# Designing a minibinder against a HEAT repeat protein

The binder covers a mostly helical surface of a HEAT repeat domain-containing protein from the Terrabacteria group. Two leucines and a proline form a small hydrophobic patch there, bordered by lysines, an arginine, a glutamine and glutamates.

Target sequence: MSNFVDETPANIKELVKQAGDKTSWRNRVQAVNELGKWRCQQSKDVLWRLSVNDLVYDVREEAFRKLQAFGEKVFLGKKKKGHIIKDINKKVLRVRDSFKAEFTIEEFKEKFKQLLPEAYDVYQYEKGEKFEEWINNVLNSAPKKN

Starting binder, 74 residues: NEEELSDEQEDAVIESILEFEKKYGGELTSAEYQSLRERFRESKVYLMSEEEREALFRELAEELRAARAAAAAQ

Folding the sequences together gives this model.
């Protein structure tokens, strides 16, 4: 998207909220694309924050591209090493231990998403087709406590 | 943004949901989980005394029961 206007859209508050939706990186990318049409201070602030801090590369890259189009002097940081979310294995195991009975991988993913939506969003993105393999590896790393 | 919580505050919200589920909820639906999450964040459950937290749990349990009863009547 190469065109923008120097105006604040009427729905700026809704766009800012959507850009902070930690349950869906795709929703944040959609907000970034819309914010990129409006070169206003709120757009710049949000896009800058996402380009530096968002845990999902596609969100960082898209925010970076919009800032470049605005004429901002920015660079795209490299991927964070190690655990992207602090204590992620412990958090995943807590979800497992919340089940009272046997569960399927699909039941696990649903509860994981409900309890830890940011972690779900980030790791679904990072692991892609290996997401379920990663989950199983974490679940097998420690015996179940109940 | 008023929705930003520290890792410790997020953990407290998650623990409150799980404790509520154990005490009152049986199996919660997706909509019920999202409602509880929002209510615990809005109330700032991580800042509550034990007494305030127990009062909130009882209030939410009554609301859950009423909402489930209303849905069953439809």
């Amino acid at each position: 998207m190469s065109n923008f206007v120097d105006e604040t859209p009427a729905n700026i508050k809704e766009l800012v909220k959507q850009a902070g939706d930690k349950t869906s990186w795709r929703n944040r990318v959609q907000a970034v694309n819309e914010l990129g049409k409006w070169r206003c201070q709120q757009s710049k602030d949000v896009l800058w924050r996402l380009s530096v801090n968002d845990l999902v590369y596609d969100v960082r890259e898209e925010a970076f591209r919009k800032l470049q189009a605005f004429g901002e002097k920015v660079f795209l940081g490299k991927k964070k090493k190690g655990h992207i979310i602090k204590d992620i294995n412990k958090k995943v195991l807590r979800v497992r231990d919340s089940f009272k009975a046997e569960f399927t991988i699909e039941e696990f993913k649903e509860k994981f998403k409900q309890l830890l939506p940011e972690a779900y969003d980030v790791y679904q993105y990072e692991k892609g087709e290996k997401f379920e393999e990663w989950i199983n590896n974490v679940l097998n790393s420690a015996p179940k406590k109940n | 943004n008023e929705e930003e919580l520290s890792d410790e505050q997020e953990d407290a919200v998650i623990e409150s949901i799980l404790e509520f589920e154990k005490k009152y909820g049986g199996e919660l639906t997706s909509a019920e989980y999202q409602s509880l999450r929002e209510r615990f964040r809005e109330s700032k459950v991580y800042l509550m005394s034990e007494e305030e937290r127990e009062a909130l749990f009882r209030e939410l349990a009554e609301e859950l029961r009423a909402a489930r009863a209303a849905a069953a009547a439809q």

All structures and outcomes described here are computed predictions, and none has been tested in the laboratory.

In the starting model, Ile14, Ile17 and Leu18 on the binder's first helix gather around target Leu115. Binder Asp11, Glu15 and Glu21 form salt bridges with the positive border, while the second helix reaches target Glu110, Gln114 and Pro117. Each design is made from the best so far, called the incumbent, and compared with it.

## The hydrophobic patch and its neighboring backbone

What does Ile14Ala do in the binder's first helix?

It is predicted to be neutral, and the starting design remains the incumbent. Ile14 rests against target Leu115 and Leu116, which alanine only grazes. Binder Asp11 also loses its salt bridge to target Arg94, while binder Glu15 gains packing against that arginine. A large side chain seems dispensable at position 14.

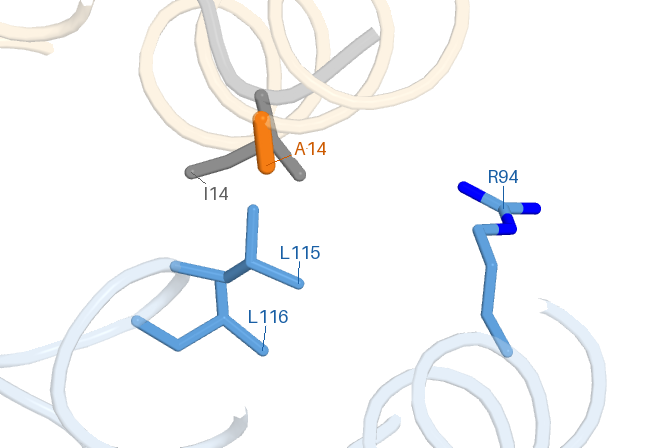
Ile14Ala is shown with target Arg94, Leu115 and Leu116, with the old side chain in gray, the new one in orange and target residues in blue. Here and below, any dashes link polar atoms that lie close in one sampled model; only those that persist from model to model count as bonds in the text.

How does Arg37His, in the second helix, fare?

This mutation is predicted to be beneficial and is carried forward. Arginine lies against target Pro117, whereas histidine hydrogen-bonds to the backbone of target Gln114. A compact ring that reaches the backbone may suit this spot better than a long, flexible cation. The gain comes despite a lost salt bridge between binder Glu4 and target Lys22.

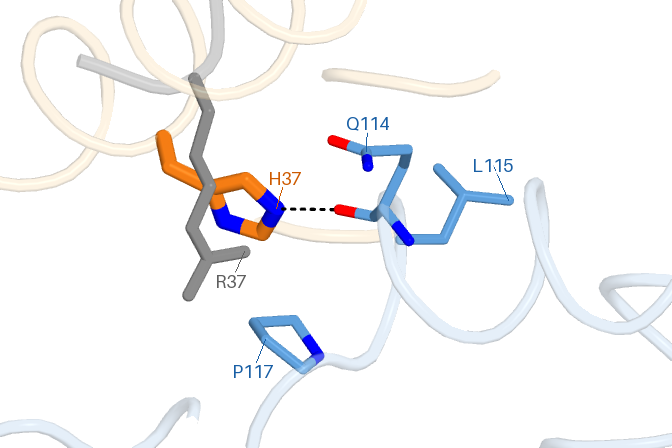
Arg37His is shown with target Gln114, Leu115 and Pro117.

What follows when the first helix takes Asp7Met and Asp11Asn together?

A large predicted loss follows, and both are dropped. In the incumbent, Asp7 only brushes target Lys86, but Asp11 forms a salt bridge with target Lys91. The variant cannot be placed reliably on the target. Removing two negative charges beside lysines is a plausible cause, although the mutations' effects cannot be separated.

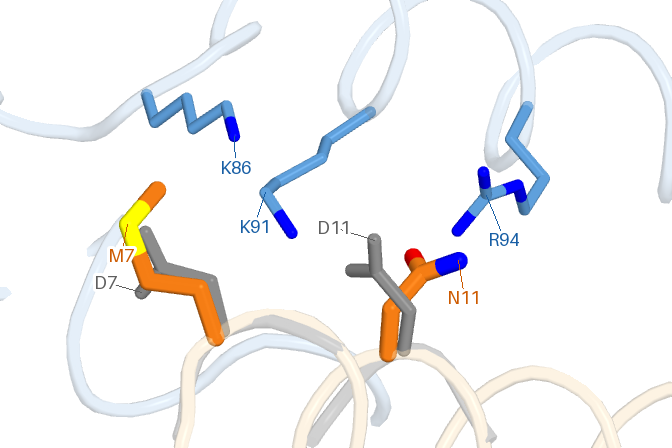
Asp7Met and Asp11Asn are overlaid on the earlier pose, beside target Lys86, Lys91 and Arg94.

What is the effect of Ile17Val, also in the first helix?

It is predicted to be severely damaging, so Ile17 stays. The isoleucine sits against target Leu115, and with valine no dependable binding arrangement emerges. Valine is just one carbon smaller, which suggests that this contact needs isoleucine's full reach.

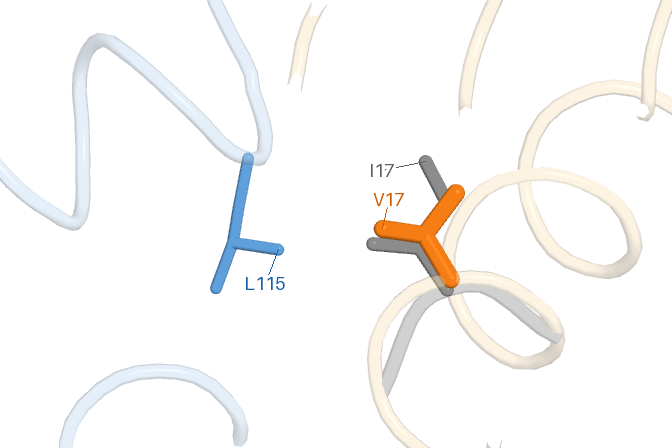
Ile17Val is overlaid on the earlier pose, beside target Leu115.

## The charged border and the second helix

How does Asp7Glu compare with the incumbent?

It is predicted to be tolerated, without enough change to be kept. Where aspartate hardly meets target Lys86, the longer glutamate lies against it and forms a salt bridge with target Lys91. These added contacts do not explain the unchanged outcome.

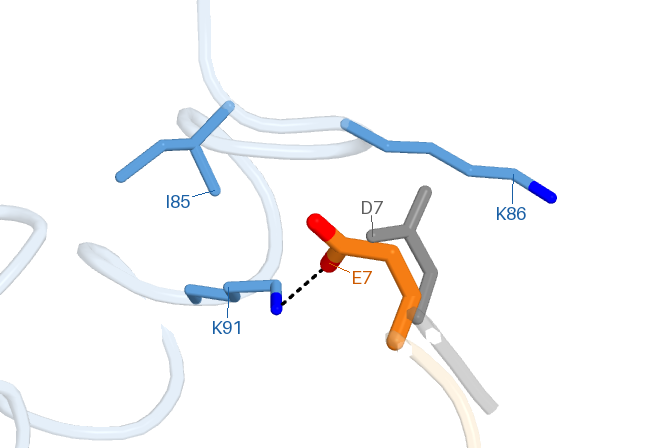
Asp7Glu is shown with target Ile85, Lys86 and Lys91.

What happens with Glu10Gln, Asp11Tyr and Glu15Lys along the first helix?

The design is expected to be a far weaker binder and is discarded. It removes a possible repulsion between binder Glu10 and target Glu118, but also the acids that pair with target Lys91 and Arg94. Its position on the target is uncertain. The lost salt bridges, together with a new lysine near that arginine, may outweigh any relief.

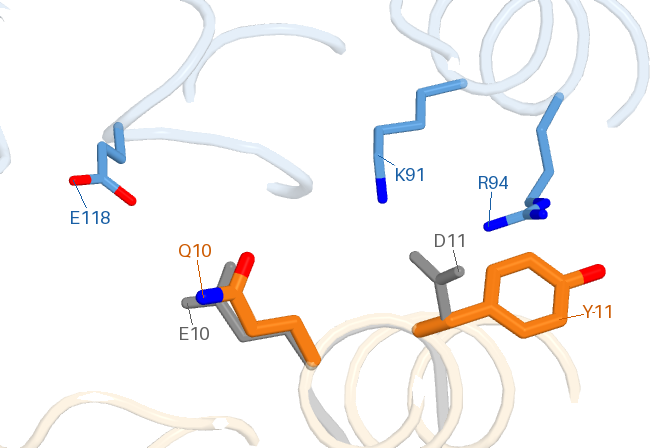
Asp11Tyr and Glu10Gln are overlaid on the earlier pose, beside target Lys91, Arg94 and Glu118.

What comes of pairing His37Lys with Arg53Lys?

This design is predicted to bind more weakly, and the incumbent stands. Lys37 gives up histidine's hydrogen bond to the target Gln114 backbone and only skims target Leu115 and Pro117. Binder position 53, in the third helix, has no lasting target contact with either residue. Position 37 is therefore the likelier cause, though it is not isolated here.

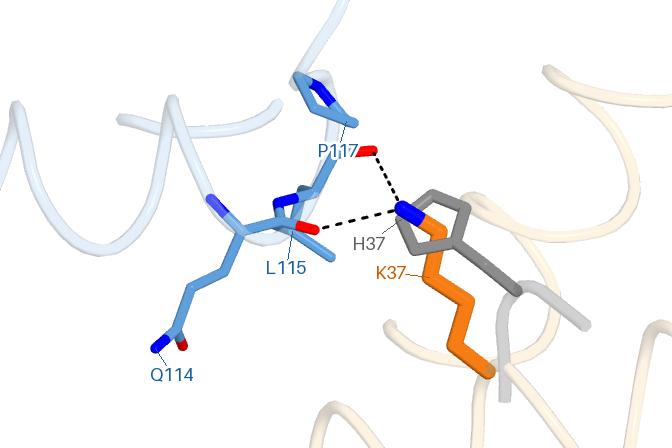
His37Lys is shown with target Gln114, Leu115 and Pro117.

How does the binder respond to Glu15Ala?

The mutation is predicted to be neutral and is not adopted. Glu15 both leans on target Arg94 and pairs with its charge, while alanine scarcely reaches it. This salt bridge appears to contribute little, perhaps because water competes for the charges. Its removal alone is thus unlikely to explain the large loss in the design containing Glu15Lys.

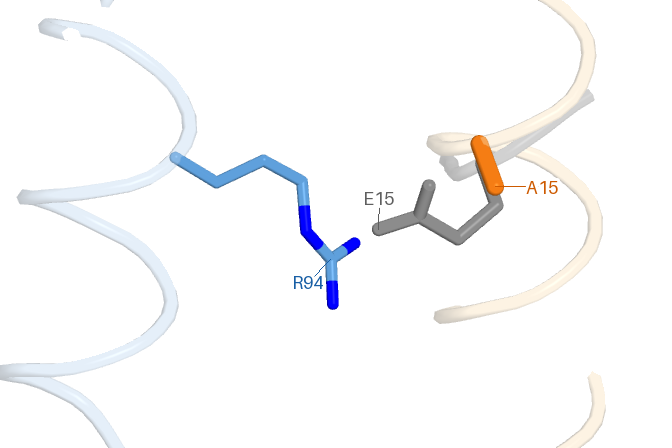
Glu15Ala is shown with target Arg94.

## Around target Lys111, Gln114 and Leu115

Where do Leu18Ile, Lys22Asp and His37Asn together leave the design?

They are predicted to be strongly deleterious, and the combination is rejected. In the incumbent, Leu18 contacts target Arg94 and Leu115, binder Lys22 lightly touches target Lys100, and His37 bonds to the target Gln114 backbone. The variant has no trustworthy modelled placement, so this design alone cannot show which change is responsible.

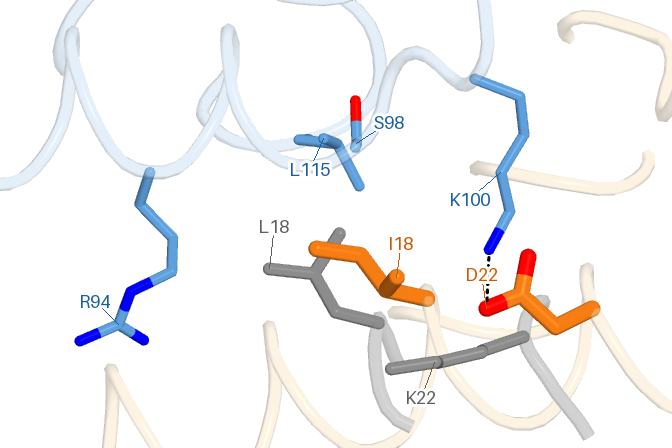
Leu18Ile and Lys22Asp are shown with target Arg94, Ser98, Lys100 and Leu115.

What do Glu8Ile and Ile17Lys do to the first helix's fit?

The pair brings a large predicted loss and is not kept. Binder Glu8 has no persistent partner, whereas Ile17 meets target Leu115. No convincing complex is found for the variant. Placing a charge against that leucine is the probable problem, in keeping with the sensitivity seen for Ile17Val.

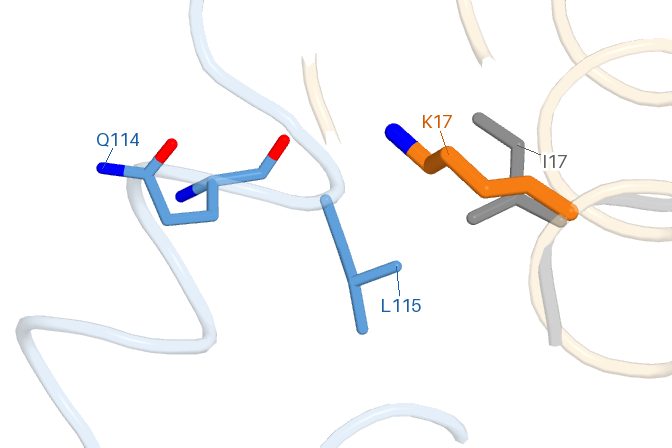
Ile17Lys is overlaid on the earlier pose, beside target Gln114 and Leu115.

What is the outcome of Ser30Gly, in the second helix?

It is predicted to be tolerated, leaving the incumbent in place. Ser30 hydrogen-bonds to target Gln114 in the incumbent, and glycine retains only a glancing contact. That hydrogen bond appears optional.

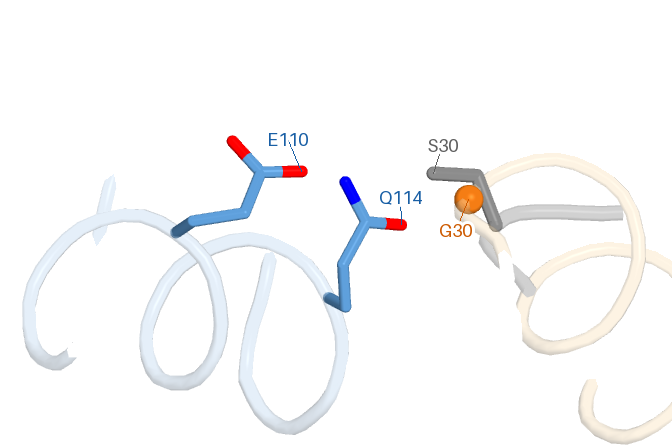
Ser30Gly is shown with target Glu110 and Gln114.

How do Glu21Asn and His37Gly fare together?

This design is predicted to bind far more weakly and is set aside. It removes the charge that pairs with target Lys111 and the ring that bonds to the target Gln114 backbone, and its docking is unresolved. Either loss could matter, and glycine may also loosen the second helix.

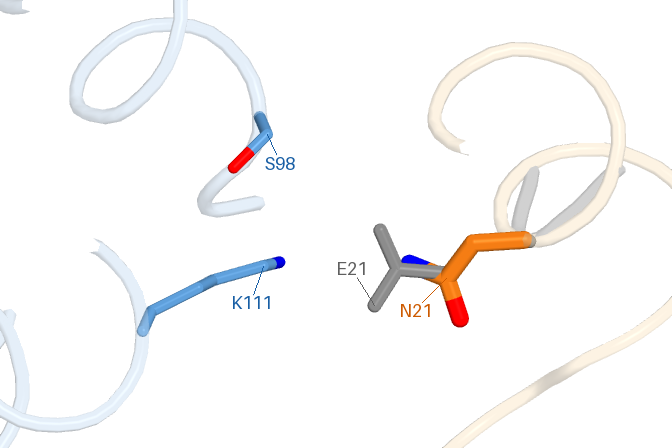
Glu21Asn is overlaid on the earlier pose, beside target Ser98 and Lys111.

## Along the binder's first helix

What does Leu18Ile do alone?

It is predicted to be advantageous and joins the incumbent. Isoleucine keeps leucine's contacts with target Arg94 and Leu115 and adds target Ser98. Binder Lys22 now settles against target Ser98 and Lys100 and hydrogen-bonds to the backbone of target Asp97. The different branching may seat this end of the helix better. The earlier loss with Leu18Ile therefore points to Lys22Asp, His37Asn or the combination.

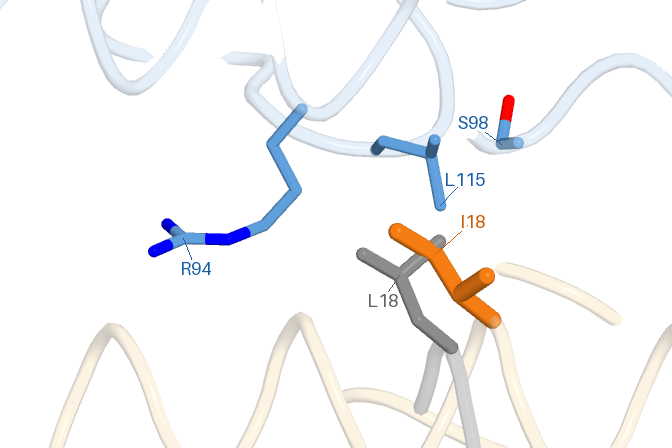
Leu18Ile is shown with target Arg94, Ser98 and Leu115.

What results from Glu10Lys, Ile14Val and Arg65Lys?

The result is a predicted gain, and all three are carried forward. Glu10 has no stable contact in the incumbent, but Lys10 forms a salt bridge with target Glu118. Val14 keeps target Leu116 while losing its packing against Leu115, and position 65, in the third helix, has no regular partner before or after.

Elsewhere, binder Asp7 pairs with target Lys91 but nears the like charge of target Asp87, and binder Asp11 loses its bridge to target Arg94. Binder Lys22 gives up target Asp97 and Ser98 and approaches the positive Arg94. The new pairing with Glu118 may drive the gain, but no mutation can be credited alone.

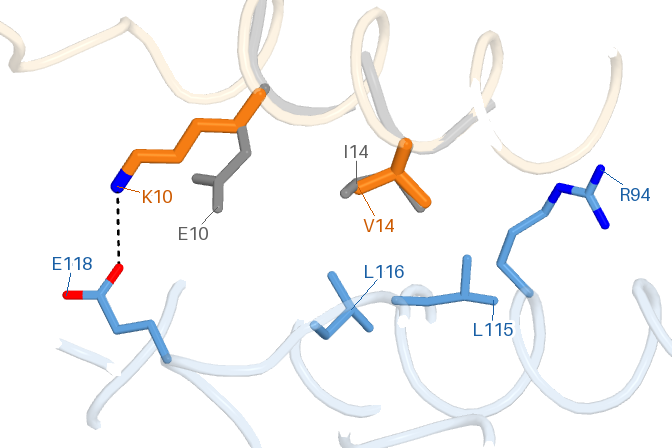
Ile14Val and Glu10Lys are shown with target Arg94, Leu115, Leu116 and Glu118.

How does a design with Asp7Trp and Val14Thr compare?

It is expected to be a stronger binder and becomes the incumbent. Trp7 trades aspartate's salt bridge, and its closeness to target Asp87, for packing across target Ile85, Lys91 and Glu118. Thr14 touches both target Leu115 and Leu116 and hydrogen-bonds to the Leu115 backbone. Binder Asp11 gains packing against target Lys91, while binder Glu15 loses its packing against target Arg94 and binder Lys22 leaves that arginine's vicinity. Both the broad ring and the added hydroxyl could contribute.

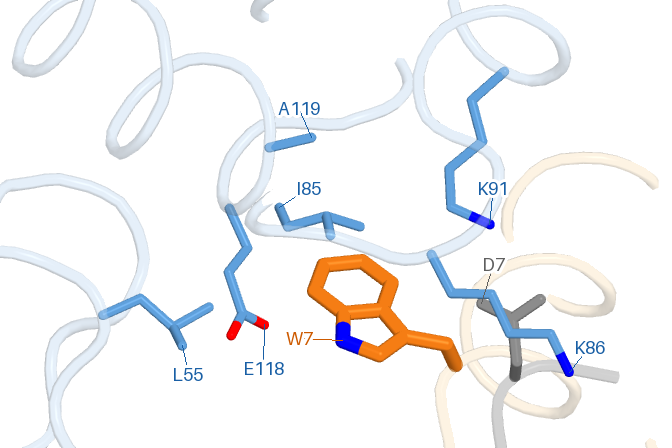
Asp7Trp is shown with target Leu55, Ile85, Lys86, Lys91, Glu118 and Ala119.

What happens with Trp7Asp, Ile18Ala and Ser30Ala?

The set is predicted to be neutral and is not adopted. However, the binder is modelled in a different pose. Position 7 leaves target Ile85, Lys91 and Glu118 for a salt bridge with target Lys78. Position 18 leaves target Arg94, Ser98 and Leu115 and just grazes Val52 and Asn53. Position 30 exchanges target Gln114 for packing against Lys44 and Trp48 and a hydrogen bond from its backbone to Asp45. A similar outcome on another surface does not show that the original site tolerates these mutations.

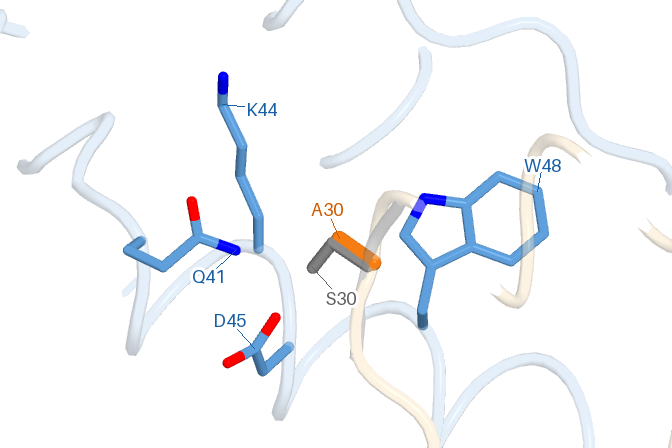
Ser30Ala is shown with the old binder overlaid on the new pose, beside target Gln41, Lys44, Asp45 and Trp48.

## The whole interface

The best design carries Asp7Trp, Glu10Lys, Ile14Thr, Leu18Ile, Arg37His and Arg65Lys. It is predicted to bind far more tightly than the starting design, and its interface is modelled with confidence.

Final binder sequence: NEEELSWEQKDAVTESIIEFEKKYGGELTSAEYQSLHERFRESKVYLMSEEEREALFRELAEELKAARAAAAAQ

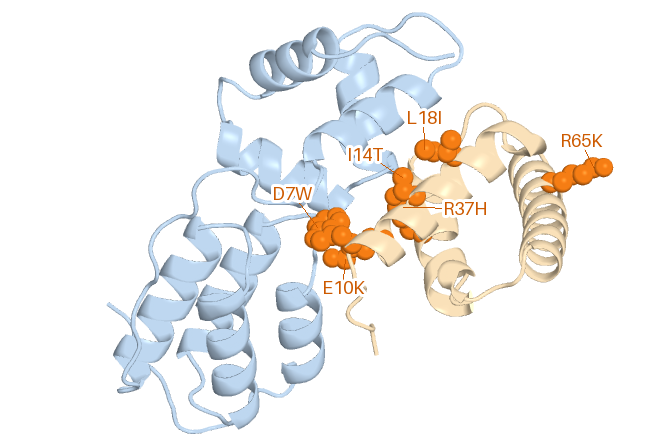
The final complex shows the target in pale blue and the binder in pale orange, with side chains that differ from the start as orange spheres.

The predictions favor isoleucines at binder positions 17 and 18 against target Leu115, and histidine at 37 to reach the target Gln114 backbone. Position 14 accepts smaller residues, including a threonine that bonds to the target backbone. That threonine, a broad aromatic at 7 and a lysine at 10 facing target Glu118 are each favored as part of a combination. Binder Tyr33 also lies against target Lys111, Gln114 and Leu115, but is never varied.

Acids at binder positions 11 and 21, facing target Lys91 and Lys111, seem worth keeping, although that evidence also comes from combined mutations. Binder Glu15 and Ser30 can each be trimmed at little predicted cost. The predictions argue against shortening or charging Ile17, replacing His37, or stripping several acids at once from the face that meets the target's positive border.